# Mutations in a nanobody designed against XCC3453

The target was the UPF0250 protein XCC3453 from Xanthomonas campestris pv. campestris. The site comprised several strands, a serine-rich loop and part of a helix.

Target sequence: MEISSDNPDHGFQFPGTFELSAMGTAERGLETELPRLLAATGVELLEESISWKHSSSGKYVSVRIGFRADTREQFDSAHQALREHPEVKWTL

Starting nanobody (VHH): EVQLVESGGGLVQPGRSLTLSCAASGFTVSDNLMGWYRQAPGKQRELVAAIFDDFTKYADSVKGRFTISRDNAKNSIYLQMNSLRPEDTALYYCAKFRPNGRNLGDESAAEYWGQGTQVTVSS

Structure prediction before any mutation:
């Protein structure tokens, strides 16, 4: 239950730790490239939180990355970097 | 050719459960990001849950109460809604999200919608 359900950040509090997942074409090295891309935006990765898994069909890989962000702008920048990658189809 | 058909809505008392279903045709559910949006009267549509294979995301307001799932053999997704509250009253839409699309919180992220199924939680 979200105590402050009408929070404009949807319950995000900064600074904090967060997780993003990106789904993209398998066999393109995304599991290695995406954590490096995220770190390049300036957020601090939680290296132990990084994992990946192929989809049931094998066509896609999902890469899960935990990180710290100090501001909403920093979070949004990291999220946008993942979304803009040519091989990334969706982010969560 | 793409069709999404929602079902399972109804009138229930607070604290009860419902399962929504969405049968998809014209594409393979397992190869796409799918989800549920809801729209309460006078409010904007909001994302409730999304699923891609074994990865899920939930709105904070439904975490722990709602579970999204899919059945690849039936090419369908489901929303199990437990511990329903009056605030969950809304028209629920199944959605197929466009690849390389917009923020999921923006309803323009969905490229196809179903007709919606009404859930009403009232004493």
């Amino acid at each position: 239950m979200e105590i402050s359900s009408d929070n404009p950040d949807h319950g995000f509090q900064f600074p904090g730790t967060f997780e993003l997942s990106a789904m993209g074409t398998a066999e393109r090295g995304l599991e290695t490239e995406l954590p490096r891309l995220l770190a390049a935006t300036g957020v601090e990765l939680l290296e132990e939180s990084i994992s990946w898994k192929h989809s049931s069909s094998g066509k896609y890989v999902s890469v899960r990355i935990g990180f710290r962000a100090d501001t909403r702008e920093q979070f949004d920048s990291a999220h946008q970097a993942l979304r803009e990658h040519p091989e990334v189809k969706w982010t969560l | 050719e793409v069709q999404l058909v929602e079902s399972g809505g109804g009138l229930v008392q607070p604290g009860r459960s419902l399962t929504l279903s969405c049968a998809a045709s014209g594409f393979t559910v397992s190869d796409n990001l799918m989800g549920w949006y809801r729209q309460a009267p006078g409010k904007q549509r909001e994302l409730v849950a999304a699923i891609f294979d074994d990865f899920t995301k939930y709105a904070d307001s439904v975490k722990g109460r709602f579970t999204i799932s899919r059945d690849n053999a039936k090419n369908s997704i489901y929303l199990q809604m437990n511990s329903l509250r009056p605030e969950d009253t809304a028209l629920y839409y199944c959605a197929k999200f466009r690849p390389n699309g917009r923020n999921l919180g923006d309803e323009s992220a969905a490229e196809y919608w179903g007709q919606g199924t009404q859930v009403t939680v009232s004493s």

Numbering runs sequentially along each chain, without an antibody scheme. All structures were predicted, and every outcome came from comparing computed interfaces, with nothing measured. Each candidate was made from the best design so far, called the template.

## 1. F52Y

Binder F52, in CDR2, lay against target M23, Y60 and W90. With tyrosine there, the candidate scored below the template. Y52 kept these neighbors and hydrogen-bonded to target Y60, but the nanobody shifted and lost salt bridges to target K53 and K59, which may have outweighed the gain.

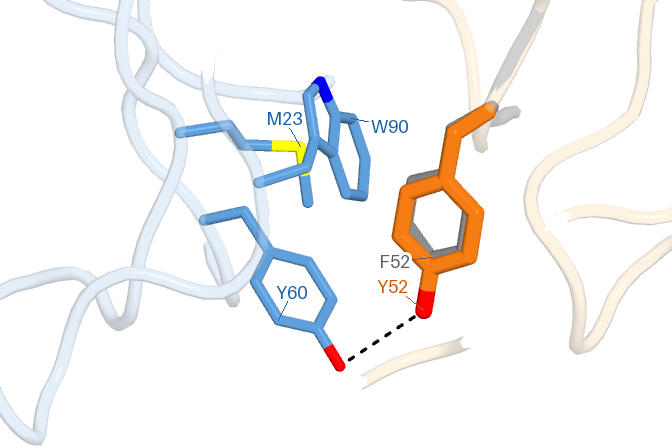
F52Y beside target M23, Y60 and W90, with the old side chain gray, the new one orange and target residues blue. Only one of the repeated predictions is pictured each time, with dashes for its possible hydrogen bonds; only those that persist from model to model count as bonds in the text.

## 2. F97Y

In CDR3, the backbone of F97 formed a hydrogen bond with target W90. The predicted effect of tyrosine was negative. That bond disappeared, along with packing against target M23 and L92, suggesting that the added hydroxyl disturbed the nanobody's seating.

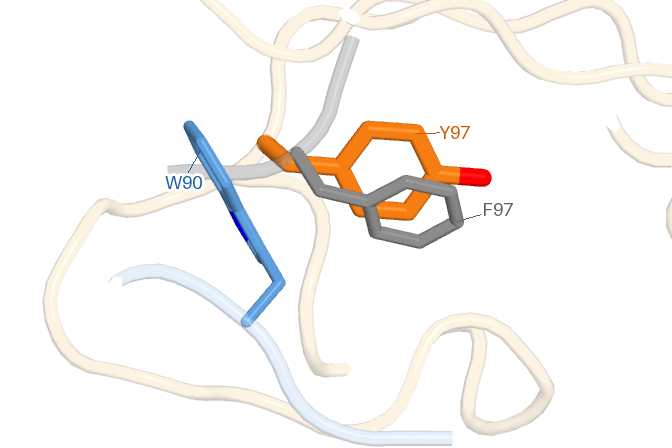
F97Y with target W90.

## 3. D53E

D53, in CDR2, touched target S55 and hydrogen-bonded to S56. The glutamate variant was expected to be a much stronger binder and became the template. E53 bonded to target S57 and rested against S55 and Y60. Its extra methylene probably fitted the carboxylate better to the serine-rich loop, despite the loss of salt bridges elsewhere.

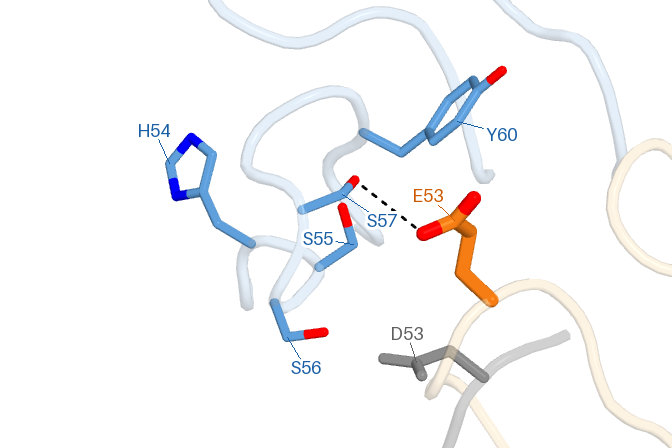
D53E with target H54, S55, S56, S57 and Y60.

## 4. K57V/R102K/G105A

Binder K57 touched target L92, R102 lay against the similarly charged target R83, and G105 had no stable partner. The candidate scored level with the template, which was retained. V57 still met target L92, while K102 hydrogen-bonded to the target backbone at R83, H85, V88, K89 and T91. The other mutations may have offset any benefit from this CDR3 network.

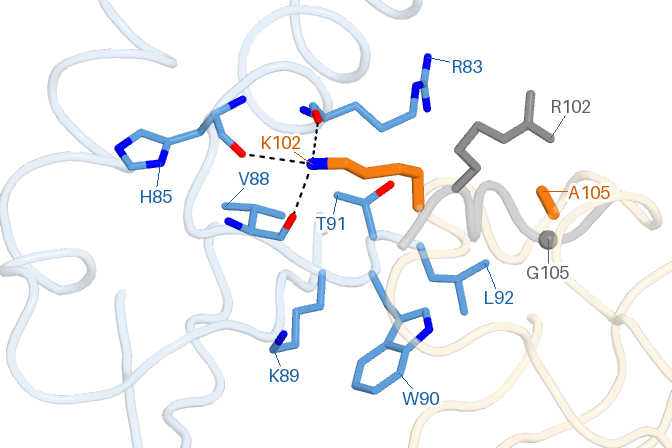
R102K and G105A with target R83, H85 and V88 through L92.

## 5. N32H/L33M

In CDR1, N32 grazed target W90, and L33 sat against W90 and L92. The pair of mutations scored far below the template. H32 remained peripheral, M33 exchanged target L92 for M23, and binder L104 left target H79. The shift may explain the loss, but neither mutation was tested alone.

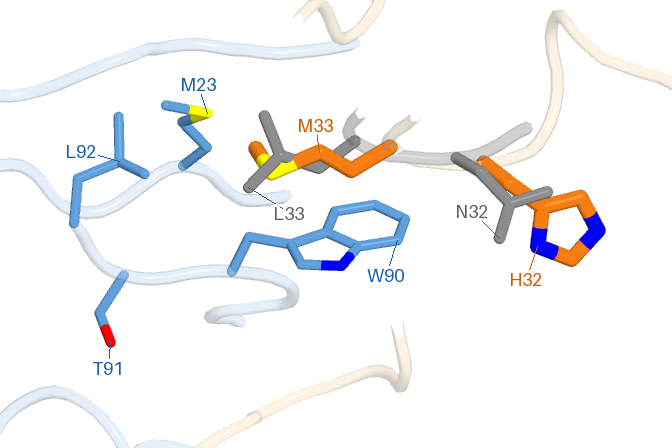
N32H/L33M with target M23, W90, T91 and L92.

## 6. D54N/R98I

D54, in CDR2, contacted target S55 and the S56 backbone, while R98, in CDR3, only brushed W90. A much weaker binder was predicted. N54 still bonded to the loop and I98 stayed marginal, but binder E53 lost its packing against target Y60. Removing either charge could have altered how the loops sat.

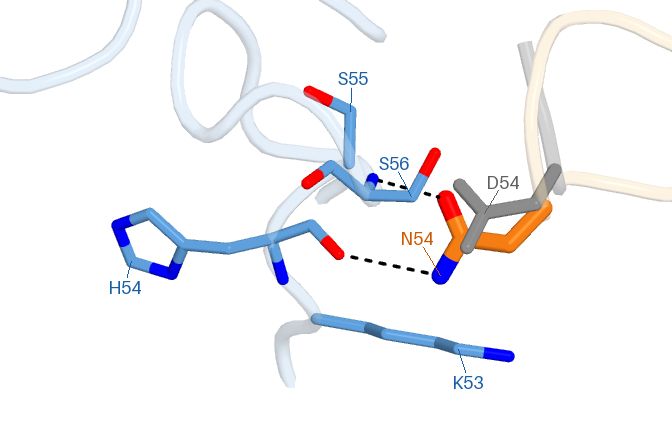
D54N with target K53, H54, S55 and S56.

## 7. D31V/Y58E/R98V

Binder D31 and R98 made glancing contact with target W90, and Y58 had no consistent partner. The predicted effect was strongly negative. None of the replacements engaged the target steadily, and CDR3 lost contacts with target H79 and R83. The original residues may have supported the binding loops indirectly.

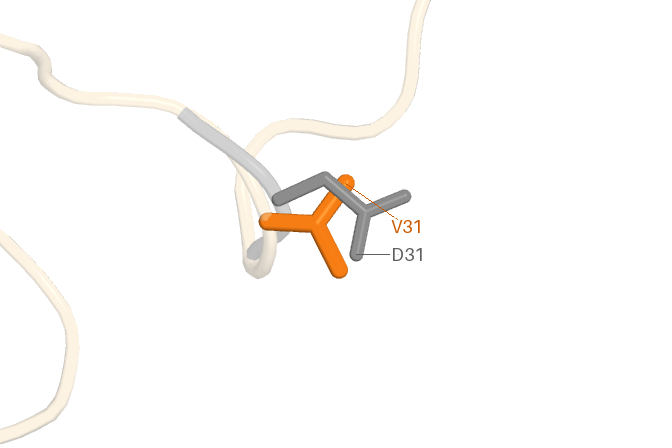
D31V, with no target residue close enough to draw.

## 8. L33W/N100Y/G105M

Binder L33 touched target W90 and L92, the N100 backbone bonded to target R83, and G105 made no lasting contact. This candidate fell far below the template. It could not be placed reliably on the target, so crowding by three larger side chains remained only a plausible explanation.

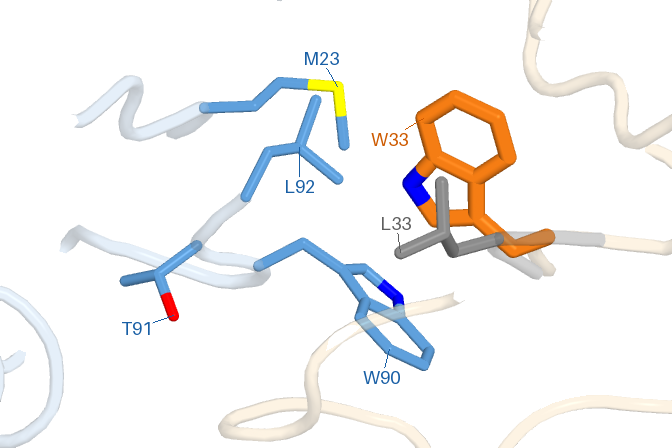
L33W with target M23, W90, T91 and L92.

## 9. F55L

F55, in CDR2, covered a broad target patch including M23, K53, Y60 and S62. Leucine was expected to make a much weaker binder. L55 no longer reached target H54, Y60 or V61, and binder E53 also left Y60. In this template, the smaller side chain apparently filled the patch poorly.

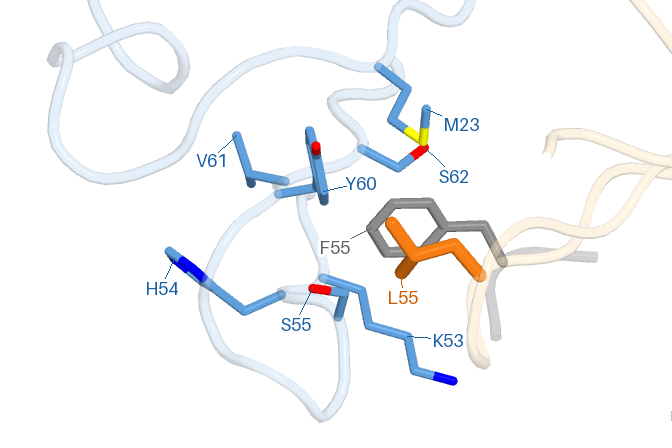
F55L with target M23, K53 through S55 and Y60 through S62.

## 10. K57W/A59H

In CDR2, K57 rested on target L92, whereas A59 lacked a steady contact. The double mutant scored below the template. W57 kept the L92 contact and H59 found no partner, while binder F52 parted from target K89 and W90. The added bulk may have displaced neighboring packing.

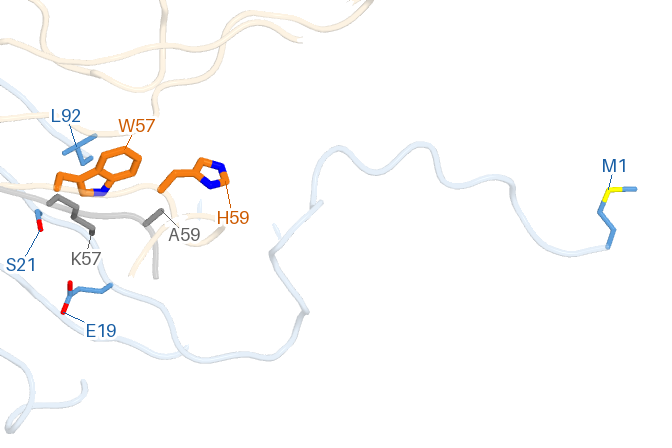
K57W/A59H with target M1, E19, S21 and L92.

## 11. P99L/N103E

In CDR3, P99 skimmed target W90, and N103 lightly touched H79 and the terminal strand. Together the mutations had a large negative predicted effect. L99 packed against target K89 and W90, but E103, lying against H79, came near the acidic target D76. Charge repulsion or the loss of proline's rigidity could have been responsible.

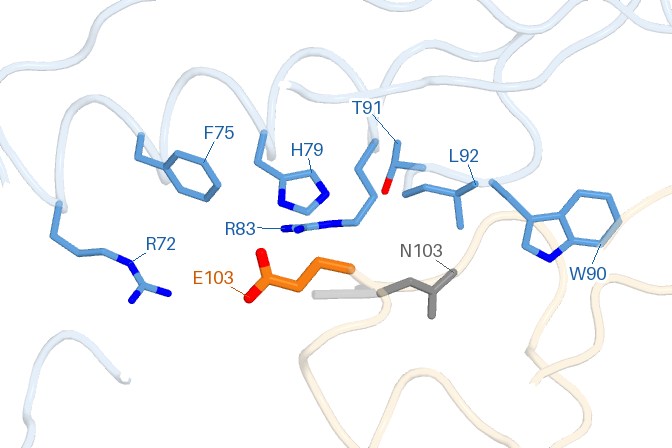
N103E with target residues including F75, H79, R83 and W90.

## 12. N32H/L33A/E53P

Binder N32 bordered target W90, L33 contacted W90 and L92, and E53 engaged S55, S57 and Y60. The result scored far below the template, and no dependable arrangement emerged. Proline lacks glutamate's hydrogen-bonding side chain and alanine offers little packing surface, so both patches may have suffered.

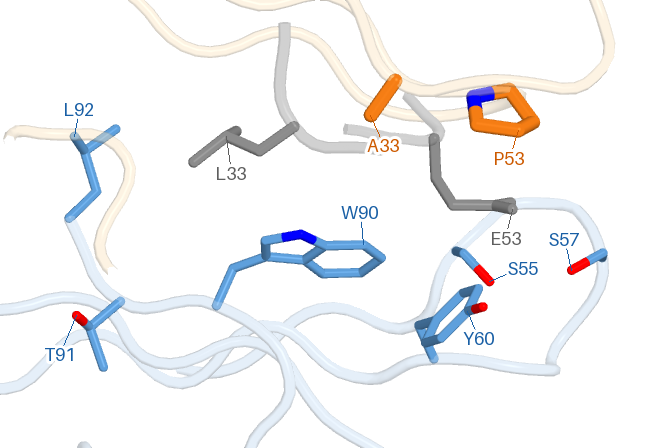
E53P and L33A with target S55, S57, Y60 and W90 through L92.

## 13. D31K/N32F/D54L

Binder D31 and N32 lay at the fringe of target W90, and D54 bonded to the target S56 backbone. The candidate was expected to bind much more weakly. Its placement was too uncertain for contacts to explain why, although leucine seemed ill suited to the polar loop.

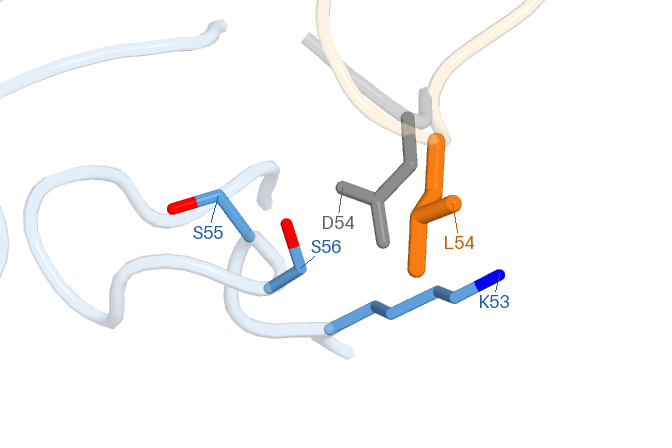
D54L with target K53, S55 and S56.

## 14. F52I/F55L/R102K

Binder F52 contacted target M23, Y60, K89 and W90, F55 covered the patch around S62, and R102 adjoined target R83. The combination scored above the template and replaced it. I52 touched target Y60 and W90, L55 reached Y60, and K102 formed the backbone network seen in candidate 4. F55L alone had been unfavorable and R102K had belonged to a neutral set, so the gain probably depended on how the mutations fitted together.

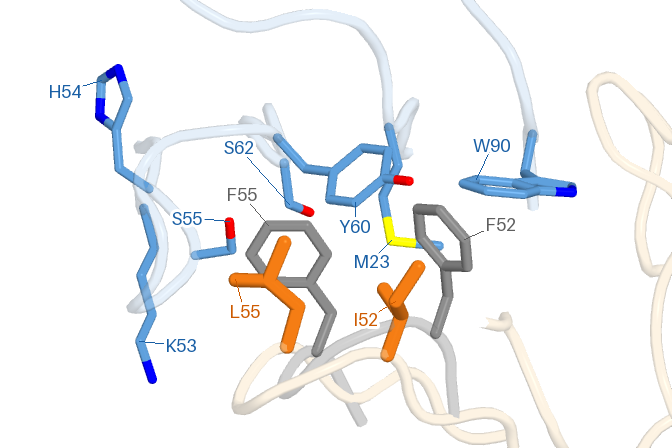
F52I and F55L with target residues including M23, Y60, S62 and W90.

## 15. L33M/F97V

Binder L33 now lay against target M23 and W90, while F97 scarcely reached W90. The predicted effect was positive, and both mutations were carried forward. M33 packed against target W90, V97 remained marginal, and binder K57 regained target L92. These modest changes did not clearly explain the gain. The contrast with candidate 5 suggested that methionine's value depended on its neighbors.

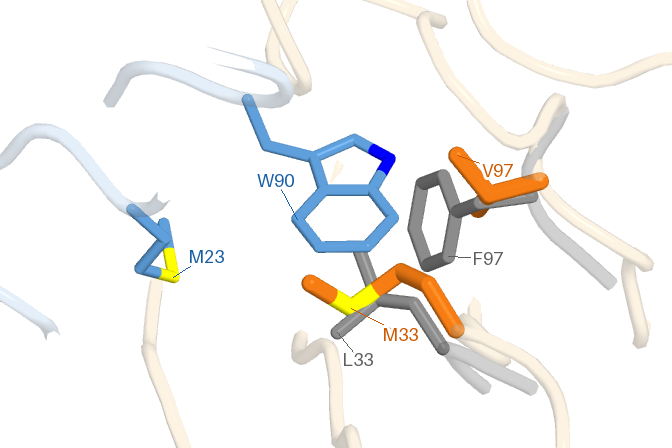
L33M/F97V with target M23 and W90.

## 16. M33L/L55I/P99D

Binder M33 touched target W90, L55 met target K53, S55, Y60 and S62, and P99 grazed K89 and W90. The predicted effect was neutral, so the template stood. L33 kept the W90 contact, I55 lost target K53 and Y60, and D99 formed a salt bridge with target K89. The new charge pair may have balanced the reduced packing.

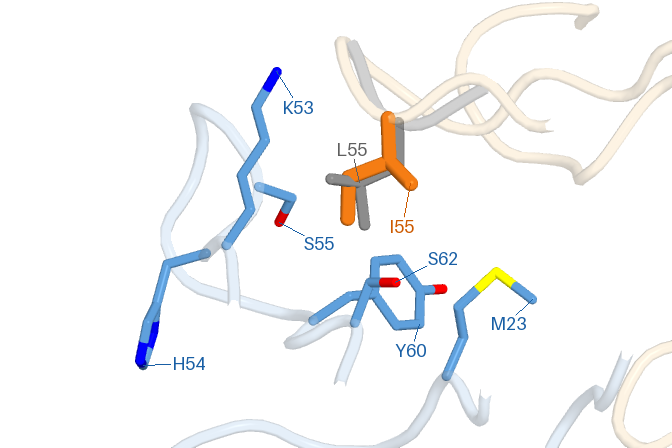
L55I with target M23, K53, H54, S55, Y60 and S62.

## The final design and what the target favored

Candidate 15 was the best design. It carried L33M/F52I/D53E/F55L/F97V/R102K and scored far above the start, with a confidently predicted interface.

Final sequence: EVQLVESGGGLVQPGRSLTLSCAASGFTVSDNMMGWYRQAPGKQRELVAAIIEDLTKYADSVKGRFTISRDNAKNSIYLQMNSLRPEDTALYYCAKVRPNGKNLGDESAAEYWGQGTQVTVSS

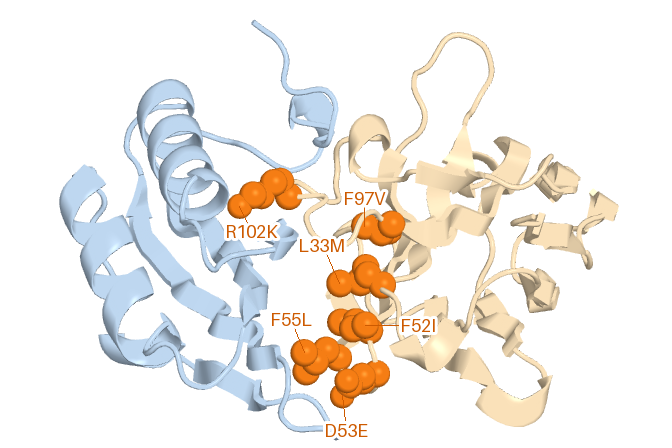
The final complex, with the target pale blue, the binder pale orange and side chains that differ from the start as orange spheres.

The predictions most clearly favored glutamate at binder position 53, where it hydrogen-bonded to target S55, S56 and S57, with D54 alongside. Moderately sized hydrophobic side chains supplied the packing: M33 on target W90, I52 and L55 on Y60, and framework L47 on L92. The smaller residues at 52 and 55 were favored only in combination, together with lysine at 102. In CDR3, G101, K102 and L104 paired with the target backbone at K89 and T91, while K102 also reached the backbone of R83, H85 and V88.

The predictions disfavored tyrosine at binder positions 52 and 97. On the less direct evidence of combined mutations, they also argued against tryptophan or alanine at 33, proline at 53, tryptophan at 57, an acid at 103 near target D76, and replacement of N32, D54 or R98. Overall, they favored a binder that held the serine-rich loop and the terminal strand together, and an added contact was no guarantee of improvement.